# An antibody Fv against a PilT domain protein

The binder covers a surface of helices and neighbouring loops on a PilT protein domain protein from Pseudomonadota, where charged, polar and hydrophobic side chains lie together. Nothing here was measured in a lab: the structures are computed, and each outcome reflects a model's judgement of the interface.

Target: MGSGVGPLNFILDTNAVIYLQKGLLDETLPHGRIAISMISEIELRGFPGLVTDQETRLLRFLDSIQIIGLSHDIKEEAIRLRRDHRLKLPDAIIAATAITYGAVLLSNDEHLHGVTGLNCRKLALKQ

Starting binder: VH: EVQLQESGAELMKPGASVKISCKATGYVFTNYPMEWIKQRPGHSLEWIGEISPRKGRAYYNEKVKGKVTFTADASSNTAYMQLSSLTSEDSAVYYCARGYFPFEYWGQGTTLTVSS VL: DIELTQSPATLSVTPGDSVSLSCRASQSIDNHLHWYQQKSHESPRLLIKYANTLMSGIPSRFSGSGSGTDFTLSINSVETEDFGVYFCQQSKGTHYTFGGGTKLDIK

Predicted complex (target, then binder):
């Protein structure tokens, strides 16, 4: 691969990471390149009930996954999404990140599945 | 197909150092931590720690503090474990395994024998 | 560290028998308990993840149950290929730990 990475294939939303950490997914992570938005890192690490063992395991996960910051292109796309789809700011930035990278957003949030230009796929959950 | 290929068996003298490698193929190396597990003859498995190849950050079991050092080379998809100041207690099979969500993929194991 | 206590240490059975292997955690690990099989001179093989999810390619005679502190691996109608050592492993804590193993032997 050129810069040591191929194209970005998937973005996990914040809840997808939570499902992953809690063992609630009924499928494995896809084999392609996977990332999260910096917004998801903030939401995960900022959770007020996070206990020490959970935080340590979360930090290990975050060290292993690509975390995408807020670029100019992501910002502009998030502005459009807030206007056109009335998304809350965290969701708008996460969706904008997926659109900007041409990646599939892995999310079970019904509001995100209706967003024009977003390729969004649900994750199978355990019963 | 995910494969983890470890380096060959080692026979070492007490006090020496050894570096065991684990070459990964079949997945994006930097998306997953690499785990290291020790198994002494007749004993259970013991988690030694993990390395996150993207940032090179290592986490160690407290019991091996000062004994092991993990590194990773993303350009060669290879993780390394160095053991120092070897004693007979270090004689074991050492496995690498791909992390997250229990250890689904394991290396074949590297047998280390420290003769005294 | 979270201790996992497996019992019995050895279980001798005849092919066709059904068996249950126990793993007990020193504190709640919710469903973060995984089961492995290790045959002589081989790497461990993941059988069951998260207490009760059977891995692809593992025969349906294997099943897992339990949550919290008490977990069971069941093998319905043991076959000759099932003999070996079975380990449980927890991933709830910051240090992953394994049980001491249960050796499944032919009687």
């Amino acid at each position: 691969m050129g810069s040591g990475v191929g194209p970005l294939n998937f973005i996990l939303d914040t809840n997808a990471v939570i499902y992953l950490q809690k063992g609630l997914l009924d499928e494995t992570l896809p084999h392609g390149r996977i990332a999260i938005s910096m917004i998801s890192e903030i939401e995960l690490r900022g959770f007020p009930g996070l206990v020490t063992d959970q935080e340590t395991r979360l930090l290990r996960f975050l060290d292993s996954i690509q975390i995408i910051g807020l670029s100019h292109d992501i910002k502009e796309e998030a502005i459009r999404l807030r206007r056109d789809h009335r998304l809350k700011l965290p969701d708008a930035i996460i969706a904008a990140t997926a659109i900007t990278y041409g990646a599939v957003l892995l999310s079970n949030d019904e509001h995100l599945h209706g967003v024009t230009g977003l390729n969004c796929r649900k994750l199978a959950l355990k019963q | 197909e995910v494969q983890l290929q470890e380096s060959g068996a080692e026979l070492m003298k007490p006090g020496a150092s050894v570096k065991i490698s684990c070459k990964a193929t079949g997945y994006v190396f930097t998306n997953y931590p690499m785990e290291w597990i020790k198994q002494r003859p007749g004993h259970s498995l013991e988690w030694i720690g993990e390395i996150s190849p993207r940032k090179g950050r290592a986490y160690y079991n407290e019991k091996v503090k000062g004994k092991v050092t993990f590194t990773a080379d993303a350009s060669s998809n290879t993780a390394y474990m160095q053991l120092s100041s070897l004693t007979s207690e270090d004689s074991a099979v050492y496995y690498c395994a791909r992390g997250y969500f229990p250890f689904e993929y394991w290396g074949q194991g590297t047998t280390l024998t420290v003769s005294s | 560290d979270i201790e996992l206590t497996q019992s019995p240490a050895t279980l001798s059975v005849t092919p066709g028998d059904s068996v249950s292997l126990s793993c007990r955690a020193s504190q709640s690990i919710d469903n973060h308990l995984h089961w492995y099989q290790q045959k002589s001179h081989e790497s461990p093989r993941l059988l069951i993840k998260y207490a009760n999810t059977l891995m692809s390619g593992i025969p349906s005679r294997f099943s897992g149950s339990g949550s919290g502190t008490d977990f069971t691996l069941s093998i319905n109608s043991v076959e000759t290929e099932d003999f070996g050592v079975y380990f449980c492993q927890q991933s709830k804590g910051t240090h992953y730990t394994f049980g001491g193993g249960t050796k499944l032997d032919i009687k």

H: and L: mark the binder's heavy and light chains, and unprefixed residues belong to the target. Numbering runs sequentially along each chain rather than following an antibody scheme. Each round makes its swaps in the parent sequence, the best design so far, and is compared with it.

## Heavy and light loops around the site

Round 1. In CDR-H1, H:Y32 grazes L29, P30 and S64, while H:F101 in CDR-H3 rests against L20 and Q21. What does H:Y32->D + H:F101->W do?

Prediction: The pair underperforms in silico and is dropped. The model cannot place the binder reliably, so there are no contacts to interpret, and neither swap can be singled out.

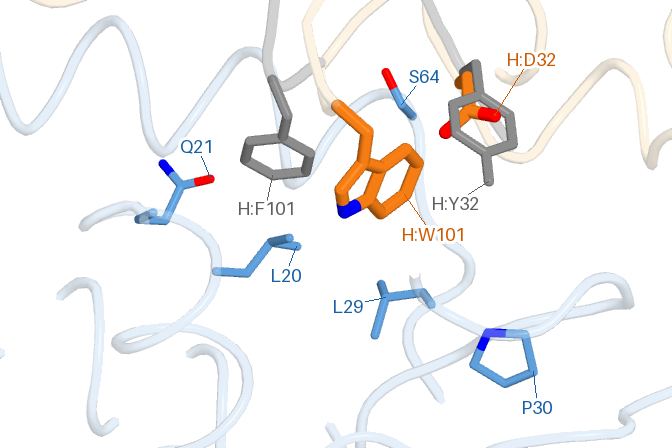
H:Y32->D + H:F101->W near L20, Q21, L29, P30 and S64, with old side chains gray, new ones orange and target residues blue. In every panel, a dashed line is a polar contact in that particular model; the text goes by what most predictions agree on, which may be fewer bonds.

Round 2. H:P33 in CDR-H1 brushes S64. L:T94 in CDR-L3 lies against D53 and T56, and its backbone hydrogen-bonds to R60. How does H:P33->L + L:T94->V fare?

Prediction: Computed binding is essentially unchanged, and the parent stays. Leucine packs against R60 and S64, and valine preserves threonine's contacts, suggesting that the hydroxyl is dispensable. L:N52 gains a hydrogen bond to K126, while H:S52 loses its bond to the S64 backbone.

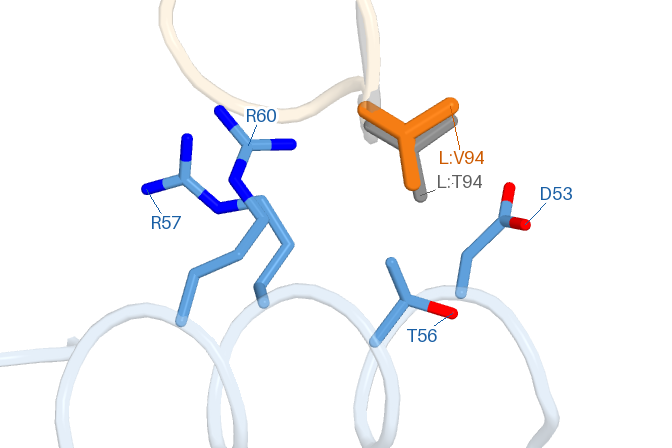
L:T94->V beside D53, T56, R57 and R60.

Round 3. H:K55 in CDR-H2 leans on D63, and L:Y50 in CDR-L2 covers G23. What follows from H:K55->R + L:Y50->E?

Prediction: Predicted binding is weaker, and both swaps are discarded. No dependable binding mode emerges to explain why.

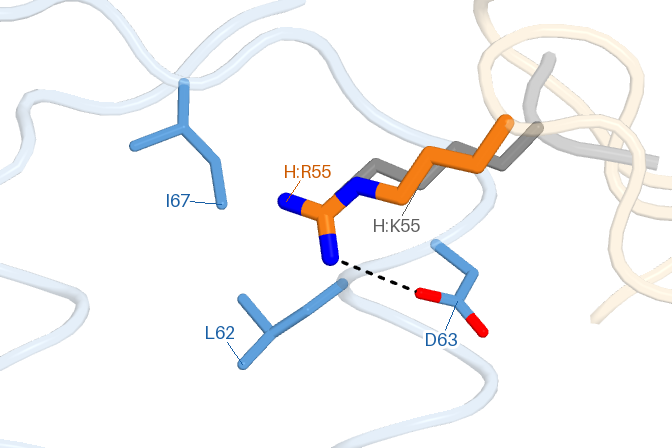
H:K55->R with L62, D63 and I67.

Round 4. What about L:Y50->E alone, exchanging the ring over G23 for an acid?

Prediction: This is computed to be unfavorable and is not kept. Glutamate still meets G23, and its backbone bonds to K126. H:F101 gains packing against R57, but H:S52 loses its bond to the S64 backbone. The smaller, charged side chain may cover G23 less well in this parent.

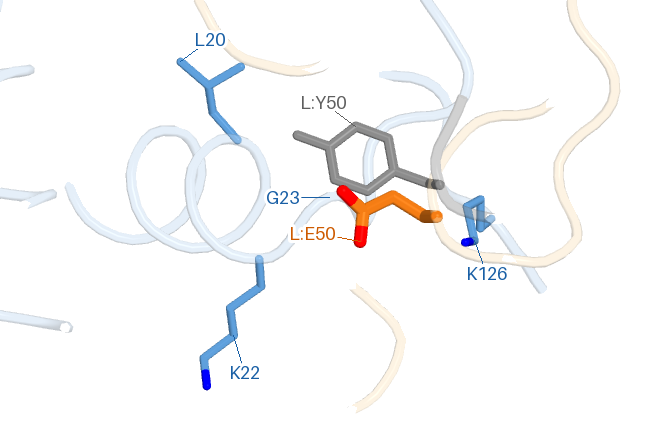
L:Y50->E among L20, K22, G23 and K126.

## CDR-H1 and the neighbouring heavy loops

Round 5. H:N31 in CDR-H1 hydrogen-bonds to the G32 backbone, and H:F101 sits against L20 and Q21. What happens with H:N31->Q + H:F101->Y?

Prediction: The pair outperforms the parent in silico by a wide margin and replaces it. Glutamine bonds to the backbones of G32 and I34 and packs against I34, while tyrosine makes no lasting contact. H:R54 gains a bond to the S64 backbone, and L:N52 one to K126. The longer amide plausibly reaches more exposed backbone, though neither swap is tested alone.

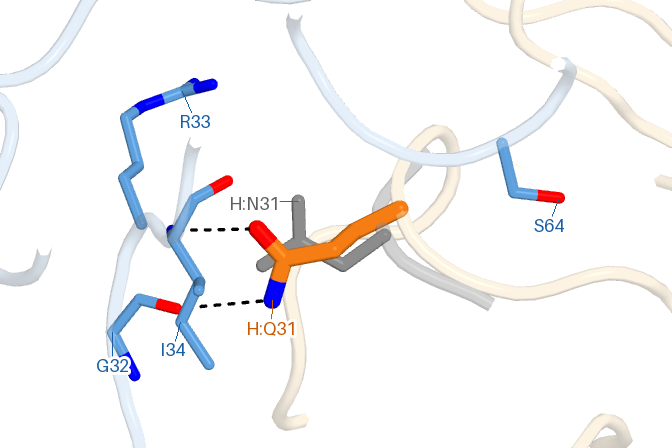
H:N31->Q with G32, R33, I34 and S64.

Round 6. H:Y32 now only skims S64. What does removing its hydroxyl with H:Y32->F do?

Prediction: Predicted binding is weaker, so tyrosine stays. Phenylalanine skims S64 just as lightly, and the contacts offer no explanation.

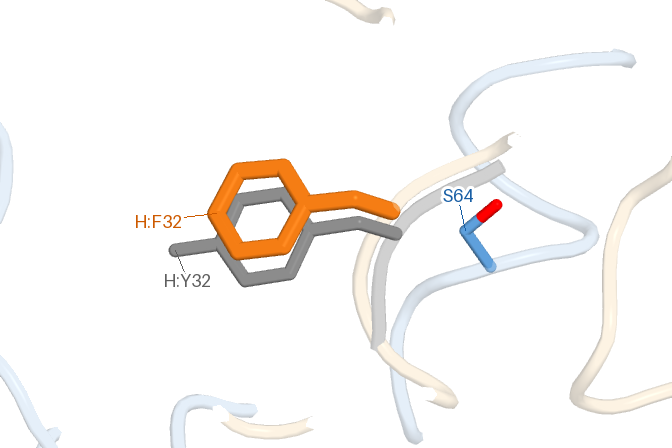
H:Y32->F near S64.

Round 7. And H:Y32->D, which puts a short acid at that same light contact?

Prediction: The swap is computed to be strongly unfavorable and is rejected. Aspartate still brushes S64, and H:Y100 gains packing against L29, but H:S52 loses its hydrogen bond to S64. Together with round 6, this suggests that both ring and hydroxyl matter, perhaps by supporting the binder's own loops.

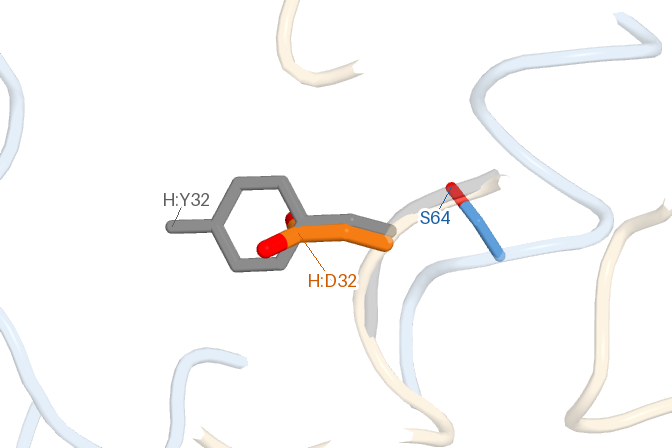
H:Y32->D near S64.

## Along the target's R60 to Q66

Round 8. H:R54 in CDR-H2 stretches along S64, I65 and Q66 and bonds to the S64 backbone. H:P33 just reaches S64. How does H:P33->L + H:R54->D compare?

Prediction: Predicted binding is much weaker, with no trustworthy placement of the binder, and the parent stays. Leucine was tolerated in round 2, albeit in another setting, so suspicion falls on the aspartate, which is short and could repel D63.

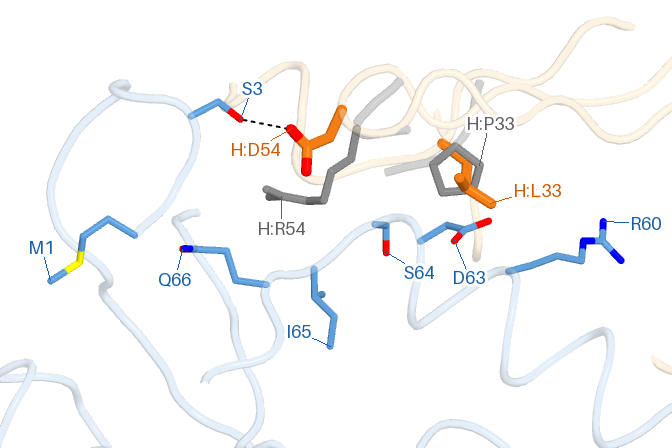
H:P33->L + H:R54->D around R60, D63, S64, I65 and Q66.

Round 9. Near H:R54 and its hold on S64 to Q66, H:Y59 packs against R60 and hydrogen-bonds to D63. What comes of H:R54->Q + H:Y59->T?

Prediction: This pair underperforms in silico and is set aside. Glutamine only grazes D63, threonine hardly reaches R60, and H:S52 stops packing against D63. Both replacements are probably too short to maintain the original contacts.

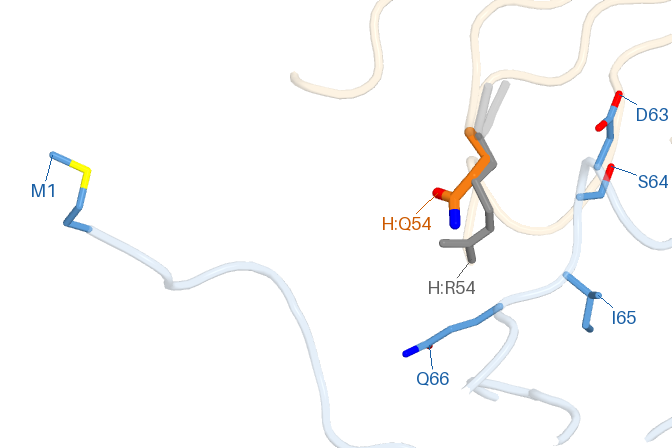
H:R54->Q with D63, S64, I65 and Q66.

## Loop margins and the light chain

Round 10. H:T30 in CDR-H1 makes glancing contact with S64. What is the effect of H:T30->V?

Prediction: Predicted binding is stronger, and valine joins the parent sequence. Its contact with S64 remains marginal, so the interface does not show why trading a hydroxyl for a methyl helps.

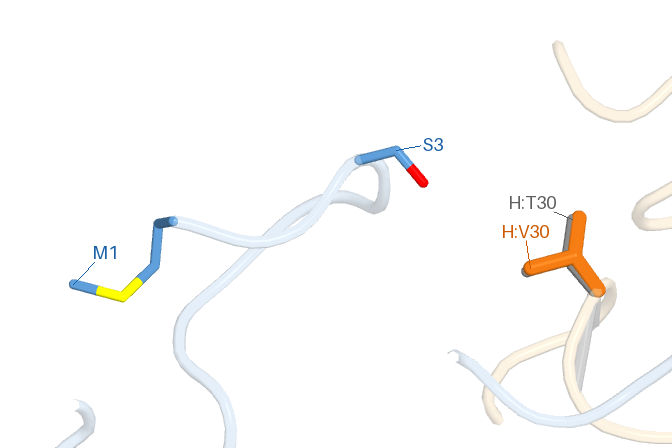
H:T30->V near M1 and S3.

Round 11. H:P102 in CDR-H3 has no persistent target contact. L:Y50 covers G23, with its backbone now bonded to K126. How does H:P102->L + L:Y50->E turn out?

Prediction: The combination is computed to be favorable, and both swaps carry forward. Leucine has no stable contact either, and glutamate retains tyrosine's. H:Y100 now packs against L29, while H:Y101 meets Q21 and bonds to the R57 backbone. H:K55 loses a salt bridge to D63. Removing proline may let CDR-H3 settle against the target. Glutamate alone was unfavorable in round 4, but the parent has since changed, so the credit remains uncertain.

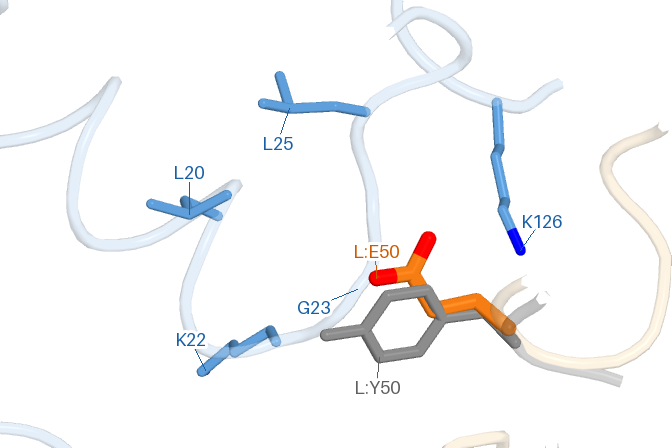
L:Y50->E with L20, K22, G23, L25 and K126.

## Around R60 and R33

Round 12. H:V30 lightly touches G4 and S64. H:S52 in CDR-H2 nestles against D63 and hydrogen-bonds to S64. What does H:V30->L + H:S52->K bring?

Prediction: It underperforms badly in silico, leaving the parent in place. Leucine packs against G4. Lysine forms a salt bridge with D63 and bonds to the R60 backbone, but brings its positive charge close to R60's. Despite new light-chain bonds to K22 and R57, H:Q31 loses its bond to G32 and H:R54 its hold on S64. Crowding and repulsion may outweigh the gains.

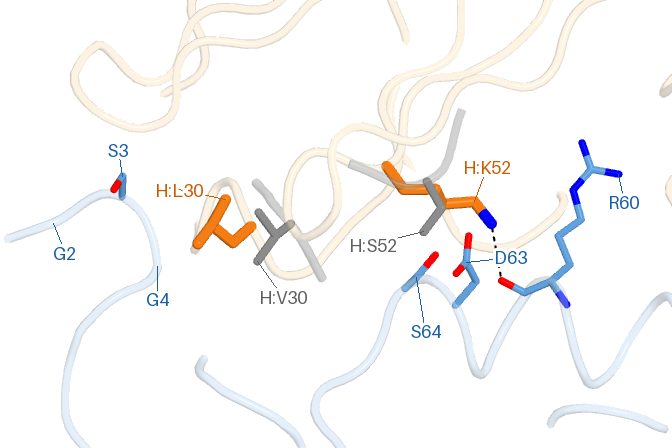
H:V30->L + H:S52->K with G4, R60, D63 and S64.

Round 13. H:Y27 in CDR-H1 makes no regular target contact, and L:Y96 in CDR-L3 just brushes R60. What about H:Y27->R + L:Y96->R?

Prediction: Predicted binding is far weaker, and neither swap is retained. H:R27 finds no steady partner, while L:R96 sits close to R60, probably repelling it. Some contacts form elsewhere, including the H:K55 salt bridge to D63, but H:V28 leaves R33, and the bonds from H:Q31 to G32 and H:S52 to S64 disappear.

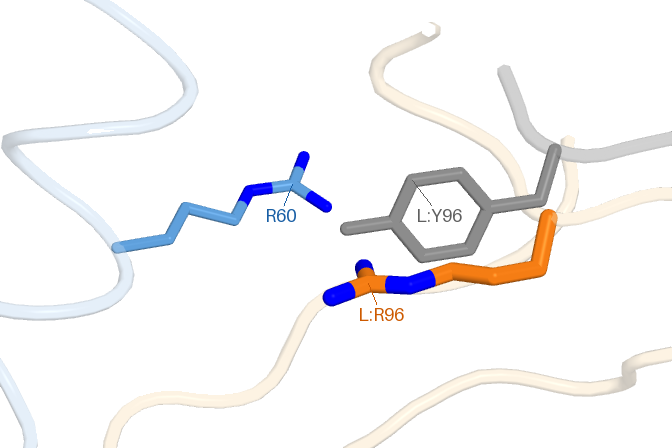
L:Y96->R beside R60.

Round 14. H:V28 in CDR-H1 packs against R33, and H:E104 in CDR-H3 grazes T28. How does H:V28->G + H:E104->Y perform?

Prediction: These swaps are computed to be highly unfavorable and are dropped. Neither new residue holds a target contact. H:Q31 picks up R33 but loses its G32 bond, while H:R54 stops packing against S64 and H:Y100 against L29. Glycine removes a packing side chain and may loosen the loop, though tyrosine could also contribute.

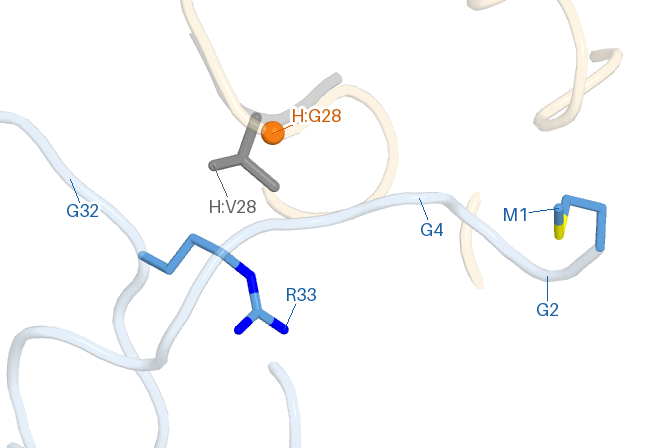
H:V28->G with G2, G4, G32 and R33.

## What this target wants

The best design comes from round 11 and carries H:T30->V + H:N31->Q + H:F101->Y + H:P102->L + L:Y50->E. Its interface is modelled with confidence, and its predicted binding is much stronger than that of the starting binder.

Best design: VH: EVQLQESGAELMKPGASVKISCKATGYVFVQYPMEWIKQRPGHSLEWIGEISPRKGRAYYNEKVKGKVTFTADASSNTAYMQLSSLTSEDSAVYYCARGYYLFEYWGQGTTLTVSS VL: DIELTQSPATLSVTPGDSVSLSCRASQSIDNHLHWYQQKSHESPRLLIKEANTLMSGIPSRFSGSGSGTDFTLSINSVETEDFGVYFCQQSKGTHYTFGGGTKLDIK

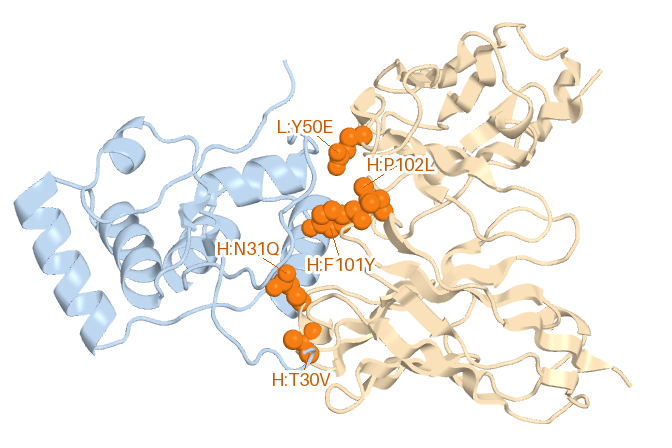
The whole final complex, with the target pale blue, the binder pale orange and side chains that differ from the start as orange spheres.

The predictions favor complementary charges and long side chains along R60 to Q66. H:E50 pairs with R60 and H:R57 with D63, although neither is varied here. The ring of H:Y59 spans both target residues, small polar H:S52 bonds to S64, and H:R54 extends along S64 to Q66.

In CDR-H1, the favored design has hydrophobic H:V28 against R33, valine at H:30, a long amide at H:31 for the G32 and I34 backbones, and tyrosine at H:32. In CDR-H3, aromatic H:Y100 covers L29 and F61, and H:Y101 meets Q21 and R57, with leucine following it. CDR-L2 holds G23 and K126, though glutamate at L:50 is favored only in combination. L:94 appears to accept threonine or valine against D53 and T56.

The computed results argue against replacing H:Y32 with phenylalanine or aspartate. With less certainty, because these swaps come in pairs, they also discourage adding positive charge beside R60, shortening H:R54 or H:Y59, and removing the side chain of H:V28.